Client: The target is the PBDC1 homolog from Candida, possibly just one domain of it: MSEFIVGGQAIDPEKAENMEEIEMQFAVKAVHQAETYWSLLEKVPGSQLRLTKYDDDIFSKLLLDFPEFKEKSAAASINEDEMKSSQGKAKWRSFIESFSDIEEFNFGTLLRLKADQEYGQDTTMFAVRMQFYAIEIARNRYGLNDWIYESAKKNAEK

The starting nanobody is: QVQLQESGGGLVQAGGSLRLSCAASGSGFRRMTMDWDRQAPGKQRELVATIDSDGITDYADSVKGRFTISRDNAKNTVYLQMNSLKPEDTAVYYCNAILPLPGGYEADYWGQGTQVTVSS

Backbone model:
Amino acid sequence: MSEFIVGGQAIDPEKAENMEEIEMQFAVKAVHQAETYWSLLEKVPGSQLRLTKYDDDIFSKLLLDFPEFKEKSAAASINEDEMKSSQGKAKWRSFIESFSDIEEFNFGTLLRLKADQEYGQDTTMFAVRMQFYAIEIARNRYGLNDWIYESAKKNAEK
Amino acid sequence: QVQLQESGGGLVQAGGSLRLSCAASGSGFRRMTMDWDRQAPGKQRELVATIDSDGITDYADSVKGRFTISRDNAKNTVYLQMNSLKPEDTAVYYCNAILPLPGGYEADYWGQGTQVTVSS
Repeated sequence: MSEFIVGGQAIDPEKAENMEEIEMQFAVKAVHQAETYWSLLEKVPGSQLRLTKYDDDIFSKLLLDFPEFKEKSAAASINEDEMKSSQGKAKWRSFIESFSDIEEFNFGTLLRLKADQEYGQDTTMFAVRMQFYAIEIARNRYGLNDWIYESAKKNAEK
Repeated sequence: QVQLQESGGGLVQAGGSLRLSCAASGSGFRRMTMDWDRQAPGKQRELVATIDSDGITDYADSVKGRFTISRDNAKNTVYLQMNSLKPEDTAVYYCNAILPLPGGYEADYWGQGTQVTVSS
């Protein structure tokens, strides 16, 4: 059994339910992807960032399958219990599979639970790549990530 | 940060021609894919023409043979030559720039648009 450090957090076998859906052997890749994404949010306002060439389709499907995401509060703070519920898992599986042509569509990635927080041990969950794209596209389009750019710009001015 | 400014719109009679320009400020123009989109009142924005960093072009079926997209990397400018204009070409035309970023991400920039009106 391998242990991985992800955002300062060791991967625990008791949390393997998400890892079985995400493929545990890609956890190192998930950390690298999160670090790359974070560095880009510091350099480019999230509202000007495309995550895929299919962003419009992903966002449209998100709003169709999960109408609550029409409200930016749903993207701002993720309801982890709902996502992990039996109904939530089935809806997300259907969503994810509709994008099976996208490279790495089902790979593991890291998702911040709240848009106003940095990656960290208590602020991060494992997610499937398509869940990450859907939620982060919504966050970016609603302007919920722009503070990261503004914070980085302010710090660089010191 | 990239800023885009369109120009060259106006009123023209059907059958006429217009040339739109989009000037880009900032860095990275040579690496950008440049698009022209248009939006008529009450309709969704649609892609009209695209030109990638290698100069490869593509067009919407409705404008093929009439419109030509081109770019001048020395002037950081993309053009849309519109010939044989029709009343249905009436729209606000938007310049869009797509800049590749590490990790497969992209930055997406839009201009404010320029009005093209084709009278019958």

How does it sit on the target?

Consultant: It docks through CDR3. With residues numbered sequentially along each chain, not by an antibody scheme, binder Y105 hydrogen-bonds to target Q33 and rests against Y37, L40 and L51. Binder L101 also meets L40, and A107 meets V44.

Along a target loop, binder E106 and D108 form backbone hydrogen bonds with R50 and Q48 respectively, and both make salt bridges to R50. Binder I98 and D108 lie against that arginine, and Y109 against Q48. All structures and binding effects here are computed predictions, not measurements.

Client: What does L101H+Y105W+D108G do?

Consultant: This design is predicted to bind worse than the start. It has no reliable pose, so its contacts are unknown. Histidine is more polar than the leucine beside target L40, tryptophan is bulkier than the tyrosine, and glycine cannot make a salt bridge to target R50. Any of these could be responsible, and the start remains the working design.

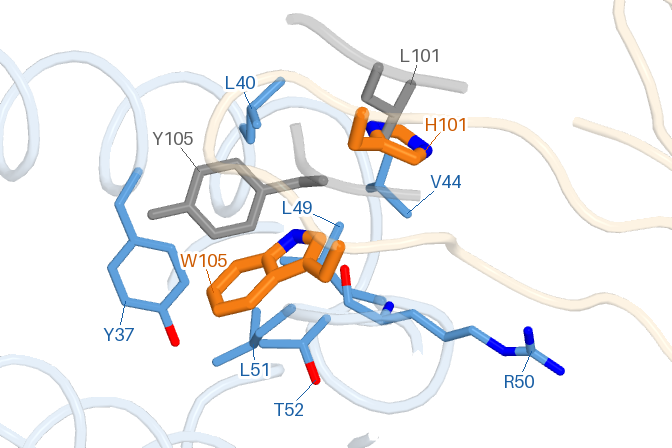
Y105W and L101H overlaid on the earlier pose near target Y37, L40 and L51, with old side chains gray, new ones orange and target residues blue. Only one of the repeated predictions is pictured each time, with dashes for its possible hydrogen bonds; some don't hold up in repeat predictions, and the text doesn't count them.

Client: And D35E+E106G+D108E?

Consultant: The predicted effect is positive, and this becomes the working design. In CDR1, D35 has no steady target contact, whereas the longer E35 reaches target R50 to form a salt bridge. G106 gives up its predecessor's salt bridge but keeps the backbone bond, and E108 retains the contacts of D108. Binder Y109 loses touch with target Q48. The acids may now be better placed around R50, though no single substitution can take the credit.

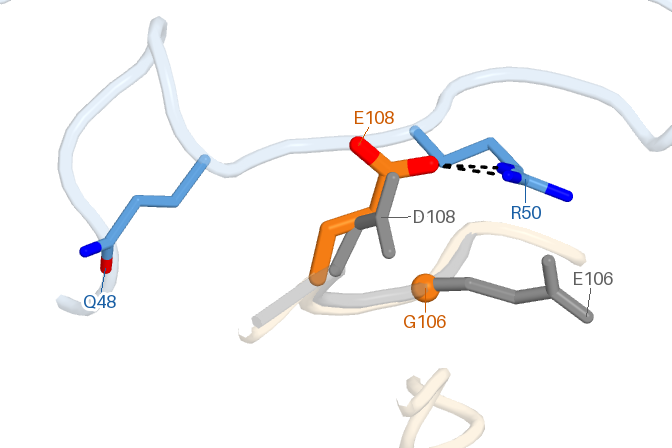
D108E and E106G beside target Q48 and R50.

Client: What about Y105V?

Consultant: It is predicted to bind far worse, with no trustworthy pose. The tyrosine spans target Y37, L40 and L51 while hydrogen-bonding to Q33. Valine is hydrophobic too, but it is short and has no hydroxyl, so it probably cannot cover that surface or supply the polar contact. The working design keeps Y105.

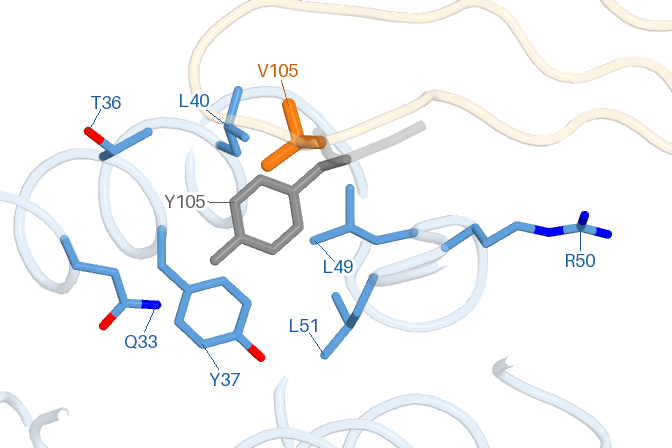
Y105V overlaid on the earlier pose, with target Q33, Y37, L40 and L51.

Client: How does A107K fare?

Consultant: It is predicted to stabilize the complex and is carried forward. Like alanine, the lysine sits against target V44, and its long hydrocarbon stem may cover the valine more fully. Elsewhere, binder framework residues D37 and R45 come close to like charges, target D56 and R141 respectively. That would normally be unfavorable, so the contacts explain the gain only in part.

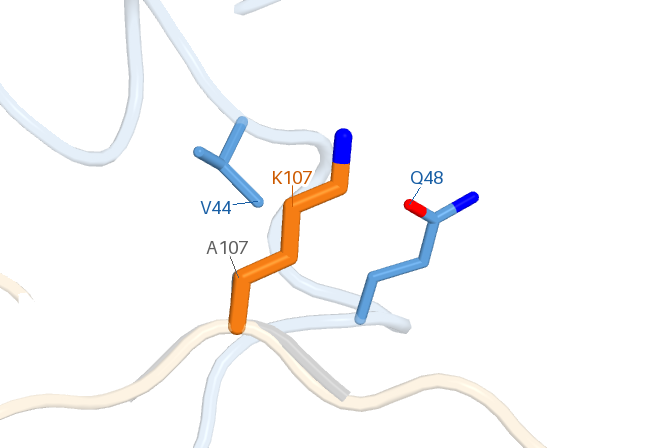
A107K beside target V44 and Q48.

Client: What happens with S53K?

Consultant: The design is predicted to bind better, so K53 joins the working design. Neither serine nor lysine at this CDR2 position makes a steady contact with the target, which leaves the improvement unexplained.

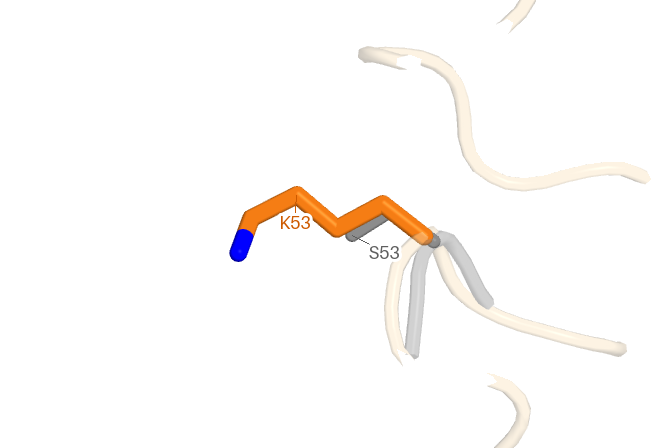
S53K, with no target residue close enough to draw.

Client: And R31S?

Consultant: The predicted effect is about neutral. This CDR1 position has no steady target contact with either residue, which fits a positive charge being dispensable here. The working design stays as it is.

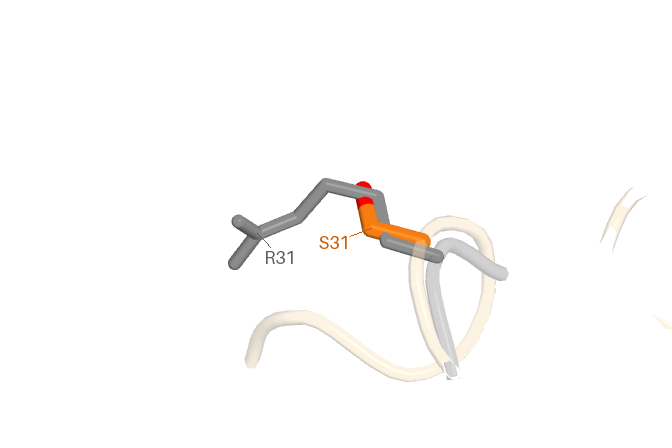
R31S, with no target residue within drawing range.

Client: What comes of N96S+P102W+G106Y?

Consultant: It is predicted to destabilize the complex greatly and is set aside. In the working design, binder N96 grazes target R50, P102 grazes T36 and L40, and G106 bonds to the backbone of R50. No dependable pose emerges for the new residues. Exchanging a rigid proline and a flexible glycine for large aromatics could reshape or crowd CDR3, but the three effects cannot be separated.

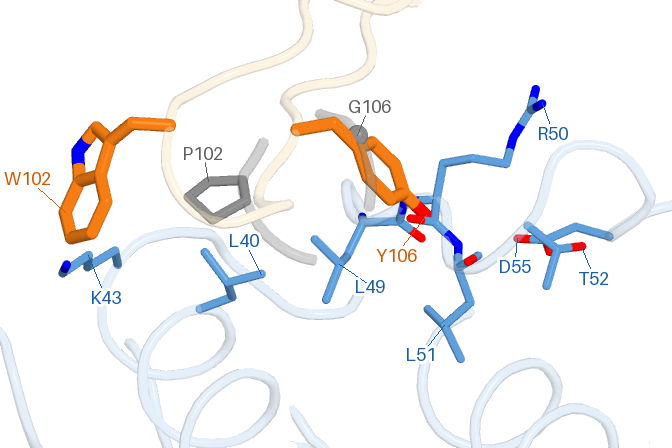
G106Y and P102W overlaid on the earlier pose, near target L40, R50 and L51.

Client: How about N96Y+I98V+Y105L?

Consultant: The predicted effect is strongly negative, and the working design stands. With the pose uncertain, I can only reason from the old contacts. Binder N96 and I98 both lie by target R50, where tyrosine adds bulk and valine trims the packing surface. Leucine at 105 lacks the ring and cannot make a side-chain hydrogen bond to target Q33. That echoes Y105V, although the other substitutions may contribute.

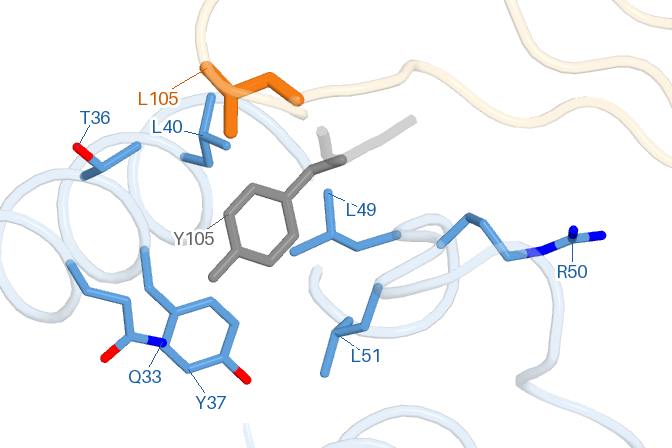
Y105L overlaid on the earlier pose, among target Q33, Y37, L40 and L51.

Client: What does E108H do?

Consultant: This design is predicted to bind much worse, and it cannot be placed with confidence. Binder E108 bonds to the backbone of target Q48 and both lies against R50 and forms a salt bridge with it. Histidine could in principle keep the backbone bond, but it has no negative charge. Since aspartate and glutamate both make these contacts, the lost charge is a likely cause. E108 stays.

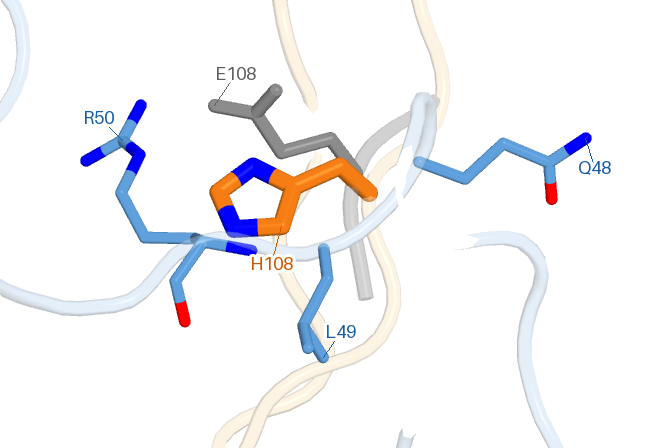
E108H overlaid on the earlier pose beside target Q48, L49 and R50.

Client: And Y105L+G106Q+K107T?

Consultant: A large negative effect is predicted, so nothing carries forward, and no reliable pose is available. These consecutive binder residues normally engage the target's Y37 and L40 patch, the R50 backbone and V44. Losing the tyrosine could be enough, but adding a side chain at 106 and shortening the one at 107 may also matter.

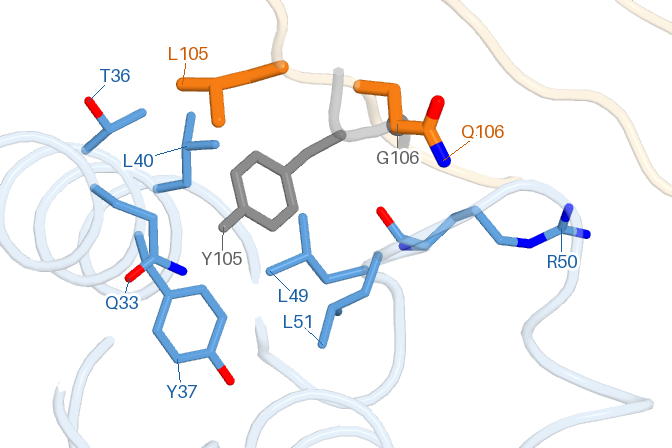
Y105L and G106Q overlaid on the earlier pose, with target Y37, L40, R50 and L51.

Client: What about G104M+G106Q+K107L?

Consultant: It is predicted to bind far worse and is not kept. Its pose is doubtful even though Y105 is still present. Binder G104 only brushes target L51, and G106 pairs with the R50 backbone, so replacing both glycines may restrict the shape CDR3 needs. Leucine seems a reasonable partner for target V44, but its own effect is hidden in the combination.

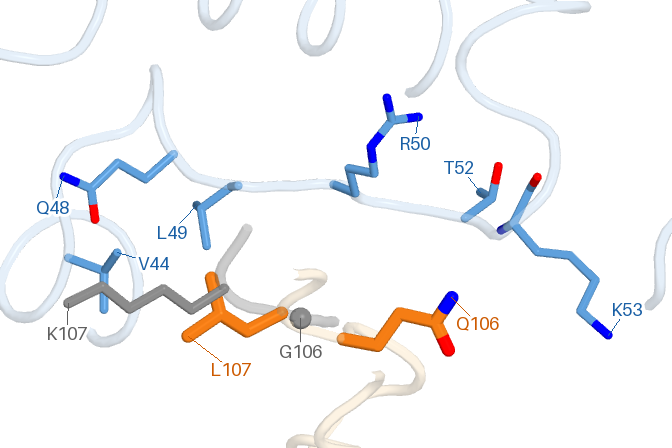
K107L and G106Q near target V44, Q48 and R50.

Client: How does I56S fare?

Consultant: Predicted binding is essentially unchanged. Neither residue at this CDR2 position steadily touches the target. Elsewhere, binder Q44 now rests on target L63, and binder L47 makes a backbone hydrogen bond to target D56. These extra contacts bring no clear benefit, and the working design keeps I56.

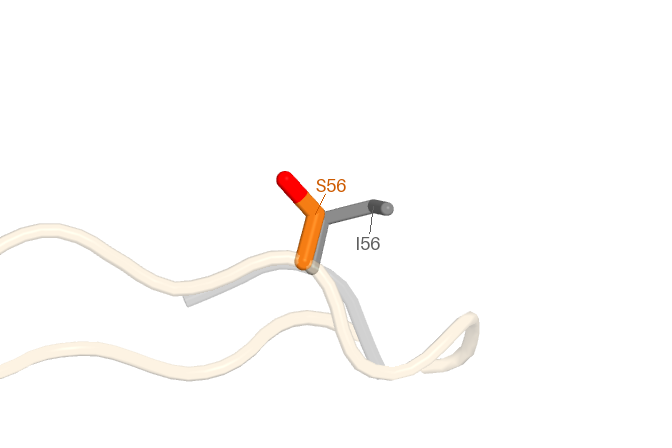
I56S, with no target residue near enough to show.

Client: What happens with Y105F+G106E+K107A?

Consultant: It is predicted to destabilize the complex severely, leaving no credible pose, and is dropped. Phenylalanine retains a ring for target Y37, L40 and L51 but lacks the hydroxyl that could bond to Q33. The other two substitutions restore starting residues, which do engage target R50 and V44 in the starting design. That casts suspicion on the missing hydroxyl, though this design also undoes the favorable A107K and may crowd acids around R50.

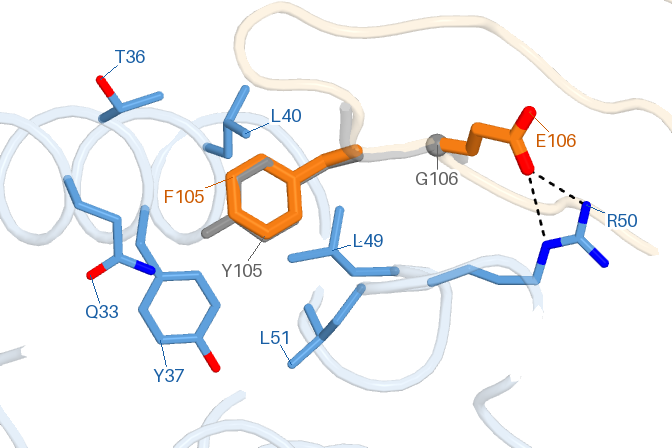
Y105F and G106E with target Q33, Y37, L40, R50 and L51.

Client: And G103P+Y105A+G106N?

Consultant: The predicted effect is heavily negative, so the working design is unchanged. Where the new residues would sit is unclear. Alanine removes nearly all of the side chain that covers target Y37, L40 and L51. Proline at 103, where glycine skims target T36, and asparagine at 106 could also restrict the loop that pairs with target R50.

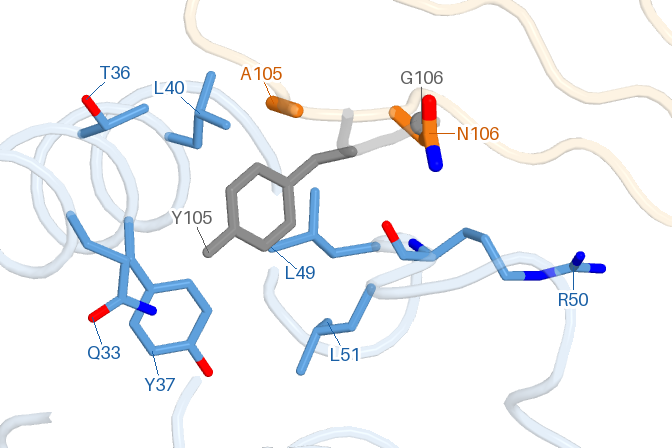
Y105A and G106N overlaid on the earlier pose, near target Q33, Y37, L40 and R50.

Client: What does N96I+L101N+G104F do?

Consultant: It is predicted to bind worse and is not adopted. The pose shifts. Binder I96 loses the faint contact with target R50, while N101 still meets L40, though with a polar side chain. Where G104 just grazes target L51, F104 lies against T36, Y37, L40, L51 and F132. Meanwhile, binder Y105 loses its bond to Q33 and its packing on Y37 and L40. Binder Q44 gains a hydrogen bond to target S60, and binder L47 and T50 meet target K53. The new ring appears to displace the tyrosine without making up for it, although the other substitutions may share the blame.

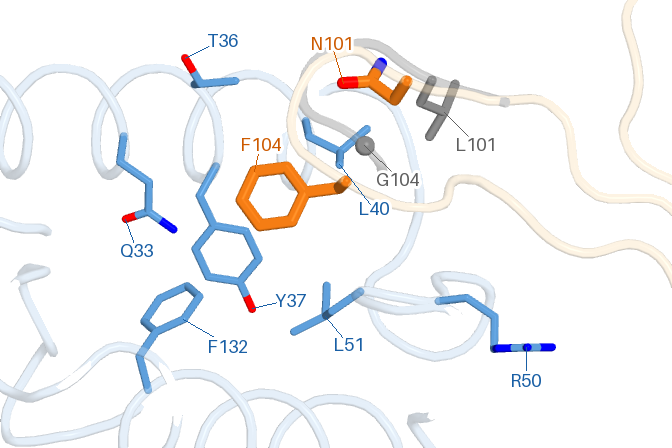
G104F and L101N with target T36, Y37, L40, L51 and F132.

Client: Which design is best overall?

Consultant: The one carrying D35E+S53K+E106G+A107K+D108E: QVQLQESGGGLVQAGGSLRLSCAASGSGFRRMTMEWDRQAPGKQRELVATIDKDGITDYADSVKGRFTISRDNAKNTVYLQMNSLKPEDTAVYYCNAILPLPGGYGKEYWGQGTQVTVSS

It is predicted to bind far better than the start, with moderate confidence in the modelled interface. Its framework residue R45 also makes a salt bridge with target D56, although the like-charge pairings seen with A107K remain.

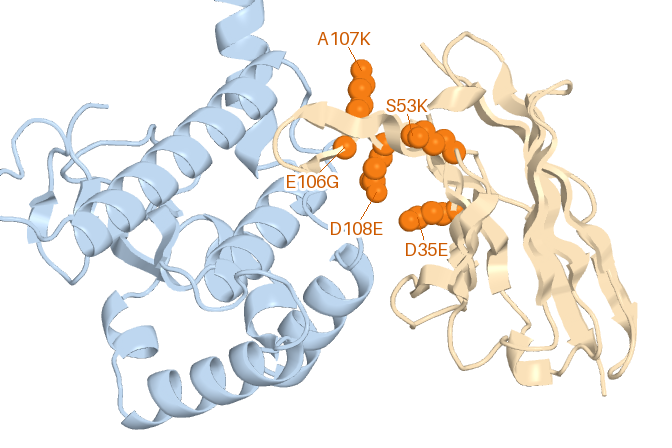
The whole final complex, with the target pale blue, the binder pale orange and the side chains that differ from the start as orange spheres.

Client: So what does this target want from a binder?

Consultant: The predictions favor two anchors. One is tyrosine at binder 105, lying on target Y37, L40 and L51 and hydrogen-bonding to Q33, with L101 alongside. The other is a set of partners for target R50: acids at binder 35 and 108, I98 against the arginine, and backbone bonds from 106 and 108 to R50 and Q48.

They also favor lysine over alanine at binder 107, beside target V44, and lysine at binder 53 for reasons the contacts do not reveal. Binder positions 31 and 56 tolerate serine.

The clearest things to avoid are shrinking Y105 and removing the acid at 108. Replacing the CDR3 glycines or P102 also looks risky, though that evidence comes only from combined substitutions, and the start accommodates glutamate at 106. Extra contacts are not expected to help if they push Y105 off its patch.